A helical surface that mixes aromatic and aliphatic side chains with polar and acidic ones poses a chemical problem: a binder has to cover the greasy groups without stripping water from polar groups that it cannot pair. Here that surface belongs to general transcription factor IIH subunit 5, and the binder is an antibody Fv.

Target sequence: MVNVLKGVLIECDPAMKQFLLYLDESNALGKKFIIQDIDDTHVFVIAELVNVLQERVGELMDQNAFSLTQK

Starting antibody: VH: EVQLVQSGAEVKKPGESLKISCKGSGYSFTTYFIGWVRQMPGKGLEWMGIIFPAFSFIRYSPSFQGQVTISADKSISTAYLQWSSLKASDTAMYYCARWNVRGGRTAFDIWGQGTMVTVSS VL: DIQMTQSPSTLSASVGDRVTITCRASQSIDDKLAWYQQRPGKAPKLLIYKVSNLESGVPSRFSGSGSGTEFTLTISSLQPDDFATYYCQHHHSSSGGITFGQGTKVEIK

All the structures and outcomes here are computed, and none is measured. Antibody residues are marked HC (heavy chain) or LC (light chain) and are numbered sequentially along each chain; unmarked residues belong to the target.

## Step 1: HC 57

What follows from mutating HC Phe57 to Trp in CDR-H2?

The variant scores level with the start, which remains the current lead. The indole is modelled against Phe19, Tyr22 and Leu60, but the starting antibody has no reliable placement to compare it with.

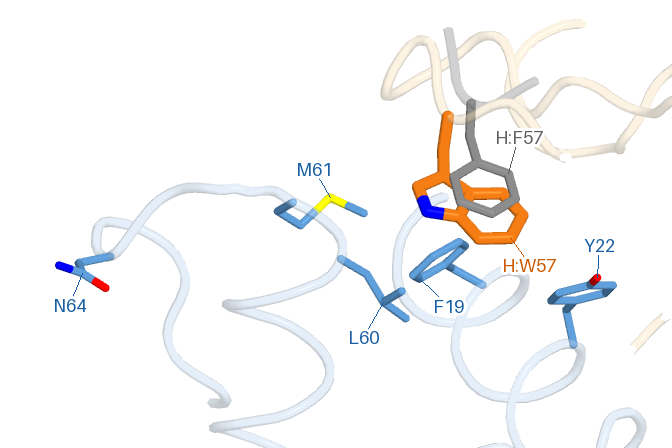
HC Phe57 to Trp near Phe19, Tyr22 and Leu60, with the old side chain gray, the new one orange and target residues blue. Here and below, any dashes link polar atoms that lie close in one sampled model; the text goes by what most predictions agree on, which may be fewer bonds.

## Step 2: HC 55

How does HC Phe55 to Met, also in CDR-H2, fare?

The calculation has no real preference, so HC Phe55 stays. Neither the ring nor the flexible thioether gives a trustworthy pose, leaving no contacts to interpret.

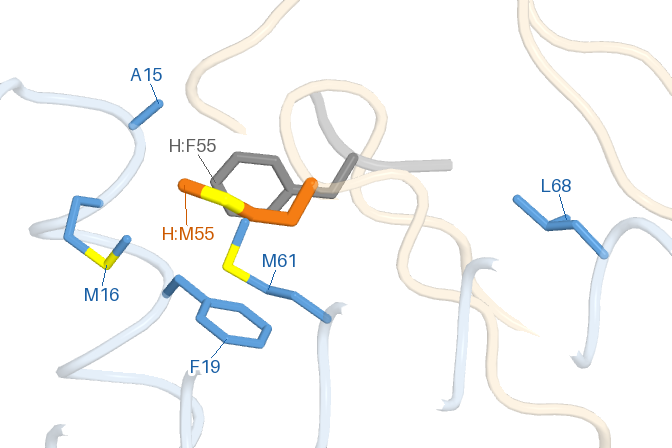
HC Phe55 to Met, with Ala15, Met16, Phe19 and Met61.

## Step 3: HC 106

What does HC Thr106 to Leu do in CDR-H3?

It brings a predicted gain and becomes the current lead. The previously uncertain complex now has a defined pose, with the leucine against Glu25. Its longer nonpolar side chain plausibly covers the methylene groups of that glutamate.

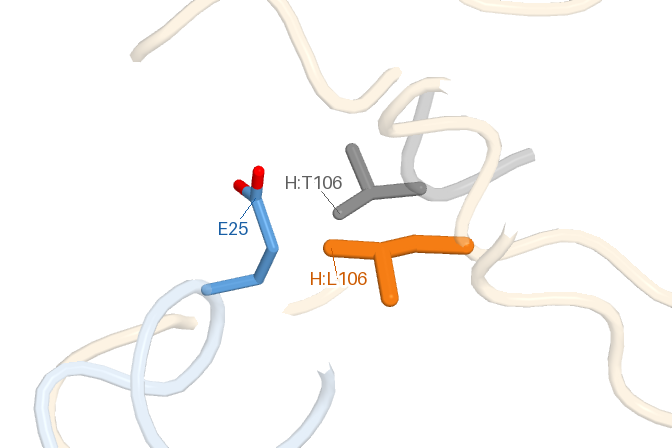
HC Thr106 to Leu beside Glu25.

## Step 4: HC 52 and 57

What if CDR-H2 takes both HC Phe52 to Trp and HC Phe57 to Tyr?

The pair scores far below the current lead and is dropped. Beforehand, HC Phe52 rests on Ala15, Gln18 and Phe19, and HC Phe57 on Phe19, Tyr22 and Leu60. Afterward, the antibody cannot be placed with confidence. Extra bulk or polarity may upset the fit around Phe19, though neither mutation can be singled out.

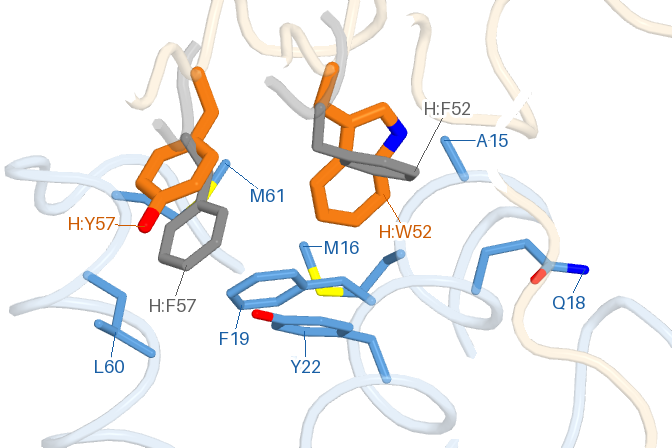
HC Phe52 to Trp and HC Phe57 to Tyr, with Ala15, Gln18, Phe19, Tyr22 and Leu60.

## Step 5: HC 57 and 99

How does HC Phe57 to Trp fare alongside HC Trp99 to Phe in CDR-H3?

The calculation favors the pair, and both carry forward. HC Trp57 covers Phe19, Tyr22 and Leu60, as its predecessor does, while HC Phe99 settles against Tyr22, which HC Trp99 only grazes. Tyr22 also changes partners, losing HC Ile50 and a hydrogen bond from HC Arg59, but gaining HC Leu106 and both packing and a hydrogen bond from LC His91. This rearrangement may underlie the gain, which belongs to the mutations jointly.

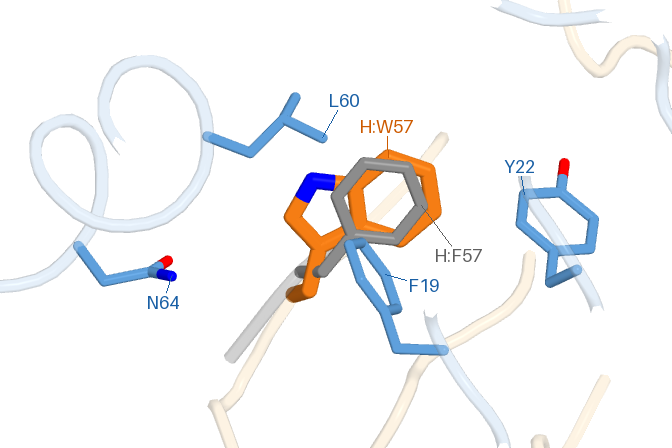
HC Phe57 to Trp among Phe19, Tyr22, Leu60 and Asn64.

## Step 6: HC 56 and 59

What comes of HC Ser56 to Leu with HC Arg59 to Thr, both in CDR-H2?

The prediction hardly moves, and neither is kept. The leucine exchanges the serine's faint touch on Asn64 for packing against Leu68, while the threonine loses the arginine's marginal contact with Leu60. These changes may be minor, or they may cancel.

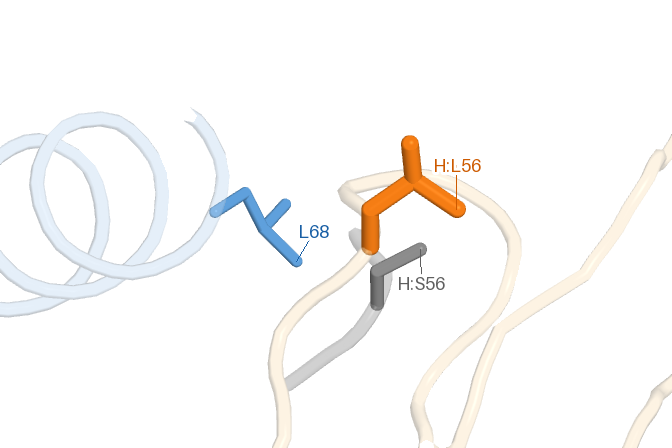
HC Ser56 to Leu beside Leu68.

## Step 7: HC 31 and LC 91

What is the effect of HC Thr31 to Leu in CDR-H1 with LC His91 to Phe in CDR-L3?

This design scores above the current lead and replaces it. HC Leu31 keeps the contact with Pro14 and extends to Ala15, a nonpolar pair suited to leucine. LC Phe91 gives up the histidine's hydrogen bond to Tyr22 but lies against Glu25 as well as Tyr22 and Ser26.

Meanwhile Tyr22 regains HC Ile50 and its hydrogen bond with HC Arg59, parting from HC Leu106, and HC Val101 reaches Leu21. Broader nonpolar coverage is a likely reason for the gain, though each mutation's share is unknown.

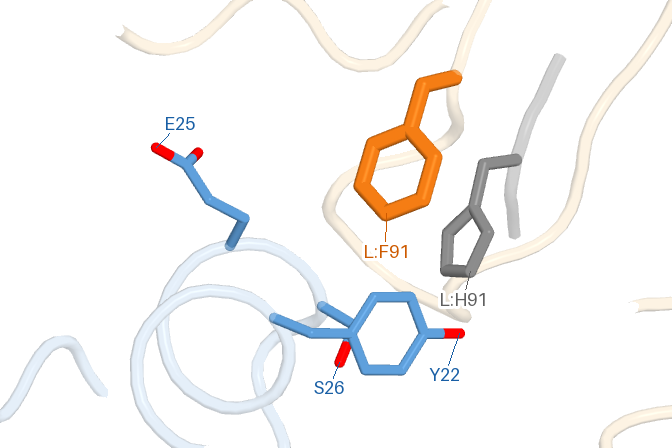
LC His91 to Phe, with Tyr22, Glu25 and Ser26.

## Step 8: HC 28 and LC 32

How do HC Ser28 to Thr in CDR-H1 and LC Lys32 to Ser in CDR-L1 perform?

They score about even with the current lead and are set aside. Neither residue at HC 28 holds a lasting contact. The LC mutation removes both packing and a salt bridge with Glu25, so that ion pair seems to add little, perhaps because water competes for the charges.

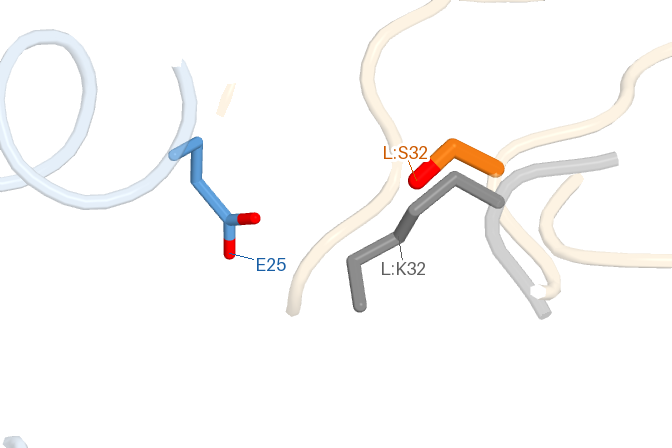
LC Lys32 to Ser beside Glu25.

## Step 9: HC 52 and LC 94

What happens with HC Phe52 to Gly plus LC Ser94 to Thr in CDR-L3?

The result is a predicted loss, so the current lead stands. Glycine forfeits the ring's contacts with Ala15, Gln18 and Phe19, and HC Phe55 also comes away from Phe19. LC Thr94 skims Ser26 and Asn27 just as serine does. The contacts point toward the glycine, which may loosen CDR-H2, but it is not tested alone.

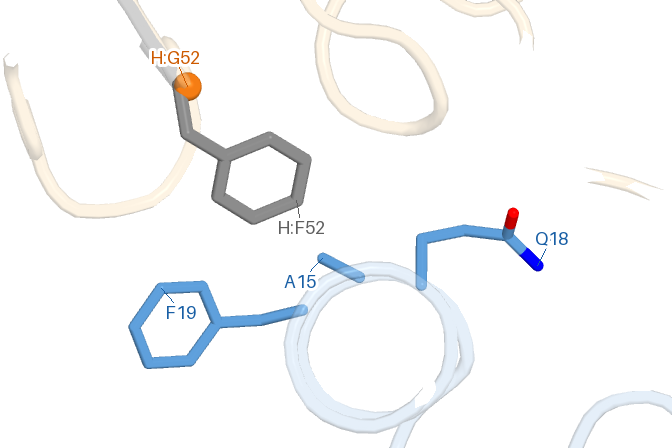
HC Phe52 to Gly, with Ala15, Gln18 and Phe19.

## Step 10: HC 52 and 57

And what of HC Phe52 to Pro with HC Trp57 to Phe?

There is little predicted change, and the pair is not adopted. HC Pro52 retains only Phe19, while HC Phe57 meets the same residues as the tryptophan. An aromatic ring at HC 52 therefore looks dispensable in this setting. Unlike glycine, proline may preserve enough packing and loop rigidity.

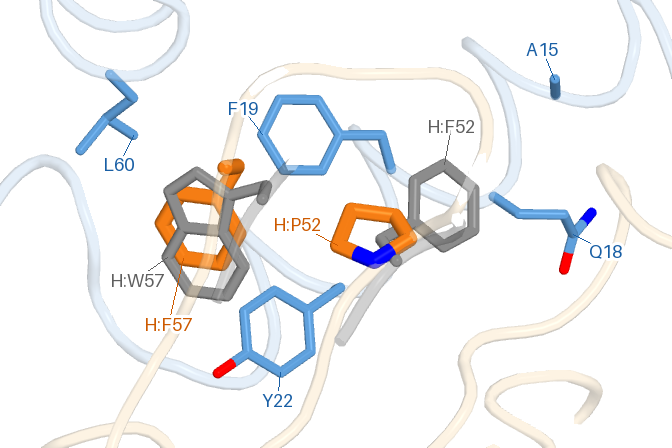
HC Trp57 to Phe and HC Phe52 to Pro, with Ala15, Gln18, Phe19, Tyr22 and Leu60.

## Step 11: HC 33 and LC 95

Where do HC Phe33 to Tyr in CDR-H1 and LC Ser95 to Glu in CDR-L3 leave the design?

They are strongly disfavored by the calculation and discarded. HC Tyr33 stays against Tyr22 and adds a hydrogen bond to the Gln18 backbone, but Tyr22 loses HC Ile50 and its bond to HC Arg59. LC Glu95, like serine, only brushes Ser26. The hydroxyl may disturb a snug fit, or the new charge may be unwelcome near a surface bearing Glu25.

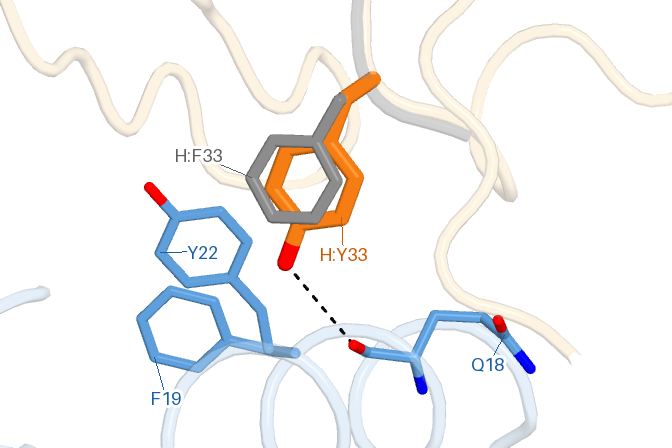
HC Phe33 to Tyr, with Gln18, Phe19 and Tyr22.

## Step 12: LC 94

What does LC Ser94 to Asp do alone?

It roughly ties with the current lead, and the serine stays. Both side chains make only glancing contact with Ser26 and Asn27, so the carboxylate probably remains in water.

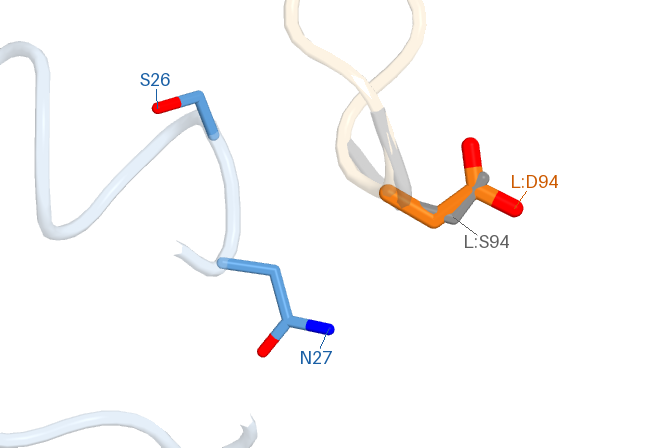
LC Ser94 to Asp beside Ser26 and Asn27.

## Step 13: HC 55

How does the design respond to HC Phe55 to Ala?

A large predicted loss follows, and the phenylalanine is retained. Its ring spans Ala15, Met16, Phe19 and Met61, whereas alanine reaches only Met61. A new contact between HC Val101 and Gln18 does not compensate. This single mutation isolates the position, and the likely cost is a hydrophobic patch left uncovered.

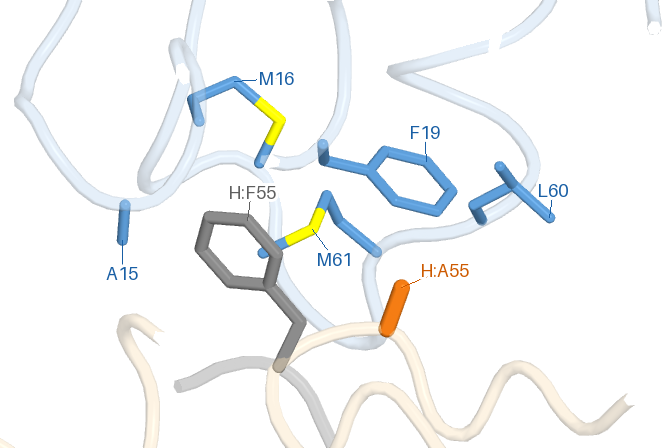
HC Phe55 to Ala, with Ala15, Met16, Phe19 and Met61.

## Step 14: HC 31 and 101

What results from HC Leu31 to Asn with HC Val101 to Trp in CDR-H3?

The pair scores below the current lead and is not kept. HC Asn31 meets Gln18 instead of Pro14 and Ala15. HC Trp101 keeps Tyr22 but trades Leu21 for Gln18 and Glu25.

The pose shifts: HC Trp57 gains Met61 and a hydrogen bond to the Leu60 backbone, and the HC Gly104 backbone bonds to Glu25. However, HC Ile50 and HC Trp57 leave Tyr22, and HC Phe52 leaves Gln18. Whichever mutation drives the shift, the new bonds apparently fail to repay the lost packing.

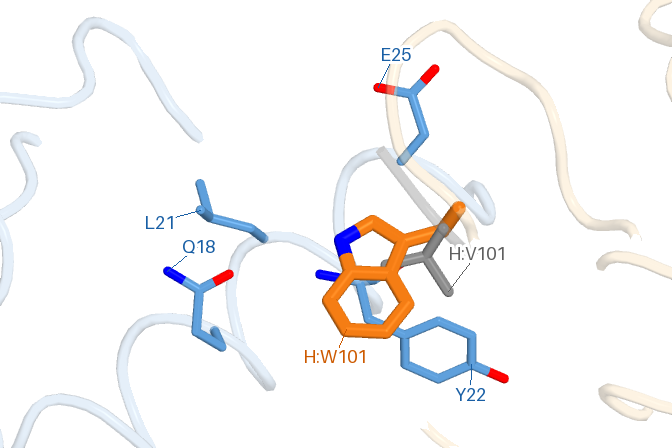
HC Val101 to Trp, with the old binder laid onto the new pose, near Gln18, Leu21, Tyr22 and Glu25.

## Step 15: HC 33 and LC 94

What if HC Phe33 to Tyr is paired with LC Ser94 to Tyr?

The calculation heavily disfavors this design, and the current lead holds. HC Tyr33 again keeps Tyr22 and bonds to the Gln18 backbone, while LC Tyr94 turns a light touch on Asn27 into packing and a hydrogen bond. These added contacts do not explain the loss. HC Tyr33, shared with step 11, is the natural suspect, perhaps because its hydroxyl is costly to bury, but it never appears alone.

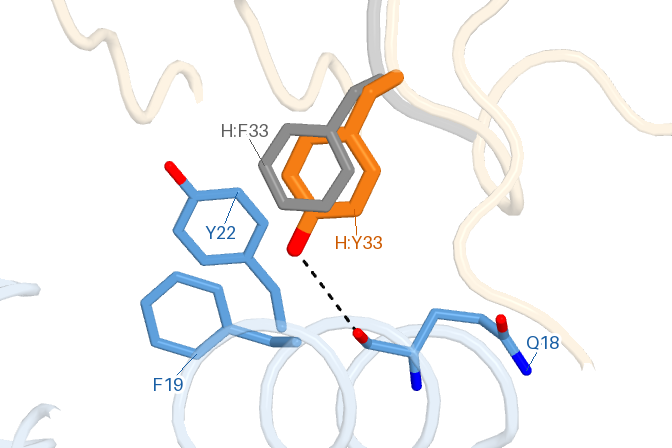
HC Phe33 to Tyr near Gln18, Phe19 and Tyr22.

## Step 16: HC 31 and LC 94

How do HC Leu31 to Phe and LC Ser94 to Arg fare together?

They score far below the current lead and are dropped. HC Phe31 still covers Pro14 and Ala15, and LC Arg94 merely grazes Ser26. Gln18 gains hydrogen bonds from the backbones of HC Phe31 and HC Val101, plus contact with HC Phe33. HC Phe99 meets Tyr22, but HC Phe55 loses Ala15. The larger ring may nudge its neighbors, although the contacts do not clearly account for so large a loss.

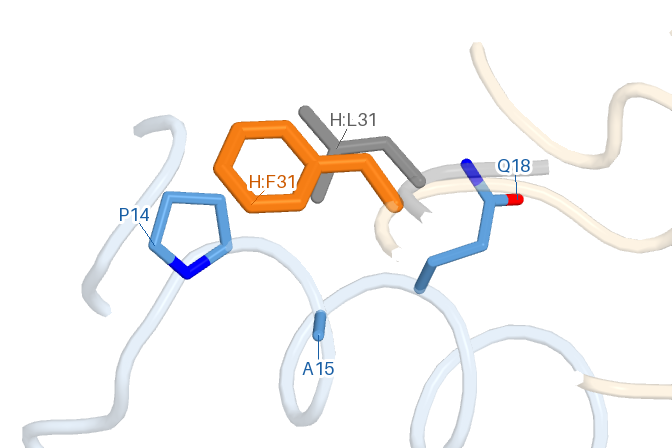
HC Leu31 to Phe, with Pro14, Ala15 and Gln18.

## What the target wants

The best design comes from step 7. It carries HC Thr31 to Leu, HC Phe57 to Trp, HC Trp99 to Phe, HC Thr106 to Leu and LC His91 to Phe, and scores far above the start, with a confidently predicted interface.

Final antibody: VH: EVQLVQSGAEVKKPGESLKISCKGSGYSFTLYFIGWVRQMPGKGLEWMGIIFPAFSWIRYSPSFQGQVTISADKSISTAYLQWSSLKASDTAMYYCARFNVRGGRLAFDIWGQGTMVTVSS VL: DIQMTQSPSTLSASVGDRVTITCRASQSIDDKLAWYQQRPGKAPKLLIYKVSNLESGVPSRFSGSGSGTEFTLTISSLQPDDFATYYCQHFHSSSGGITFGQGTKVEIK

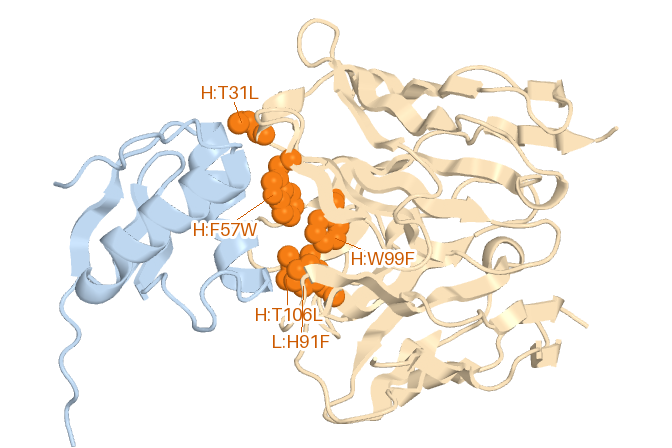
The final complex, with the target pale blue, the binder pale orange and side chains that differ from the start as orange spheres.

The predictions favor close nonpolar coverage of Phe19, Tyr22 and their neighbors. Single mutations give the clearest support to phenylalanine at HC 55, over Ala15, Met16, Phe19 and Met61, and to leucine at HC 106, against Glu25. Paired mutations support leucine at HC 31, phenylalanine at HC 99 and LC 91, and an aromatic residue at HC 57, where both tryptophan and phenylalanine appear workable. HC 52 seems to need contact with Phe19, which phenylalanine or proline supplies. The salt bridge from LC Lys32 looks optional, and LC 94 accepts serine or aspartate.

The calculation disfavors cutting HC 55 down to alanine. With less certain attribution, it also disfavors designs with tyrosine at HC 33, glycine or tryptophan at HC 52, or bulky aromatics at HC 31 or HC 101. Added hydrogen bonds repeatedly accompany predicted losses, so the predictions favor preserving the hydrophobic fit over collecting more polar contacts.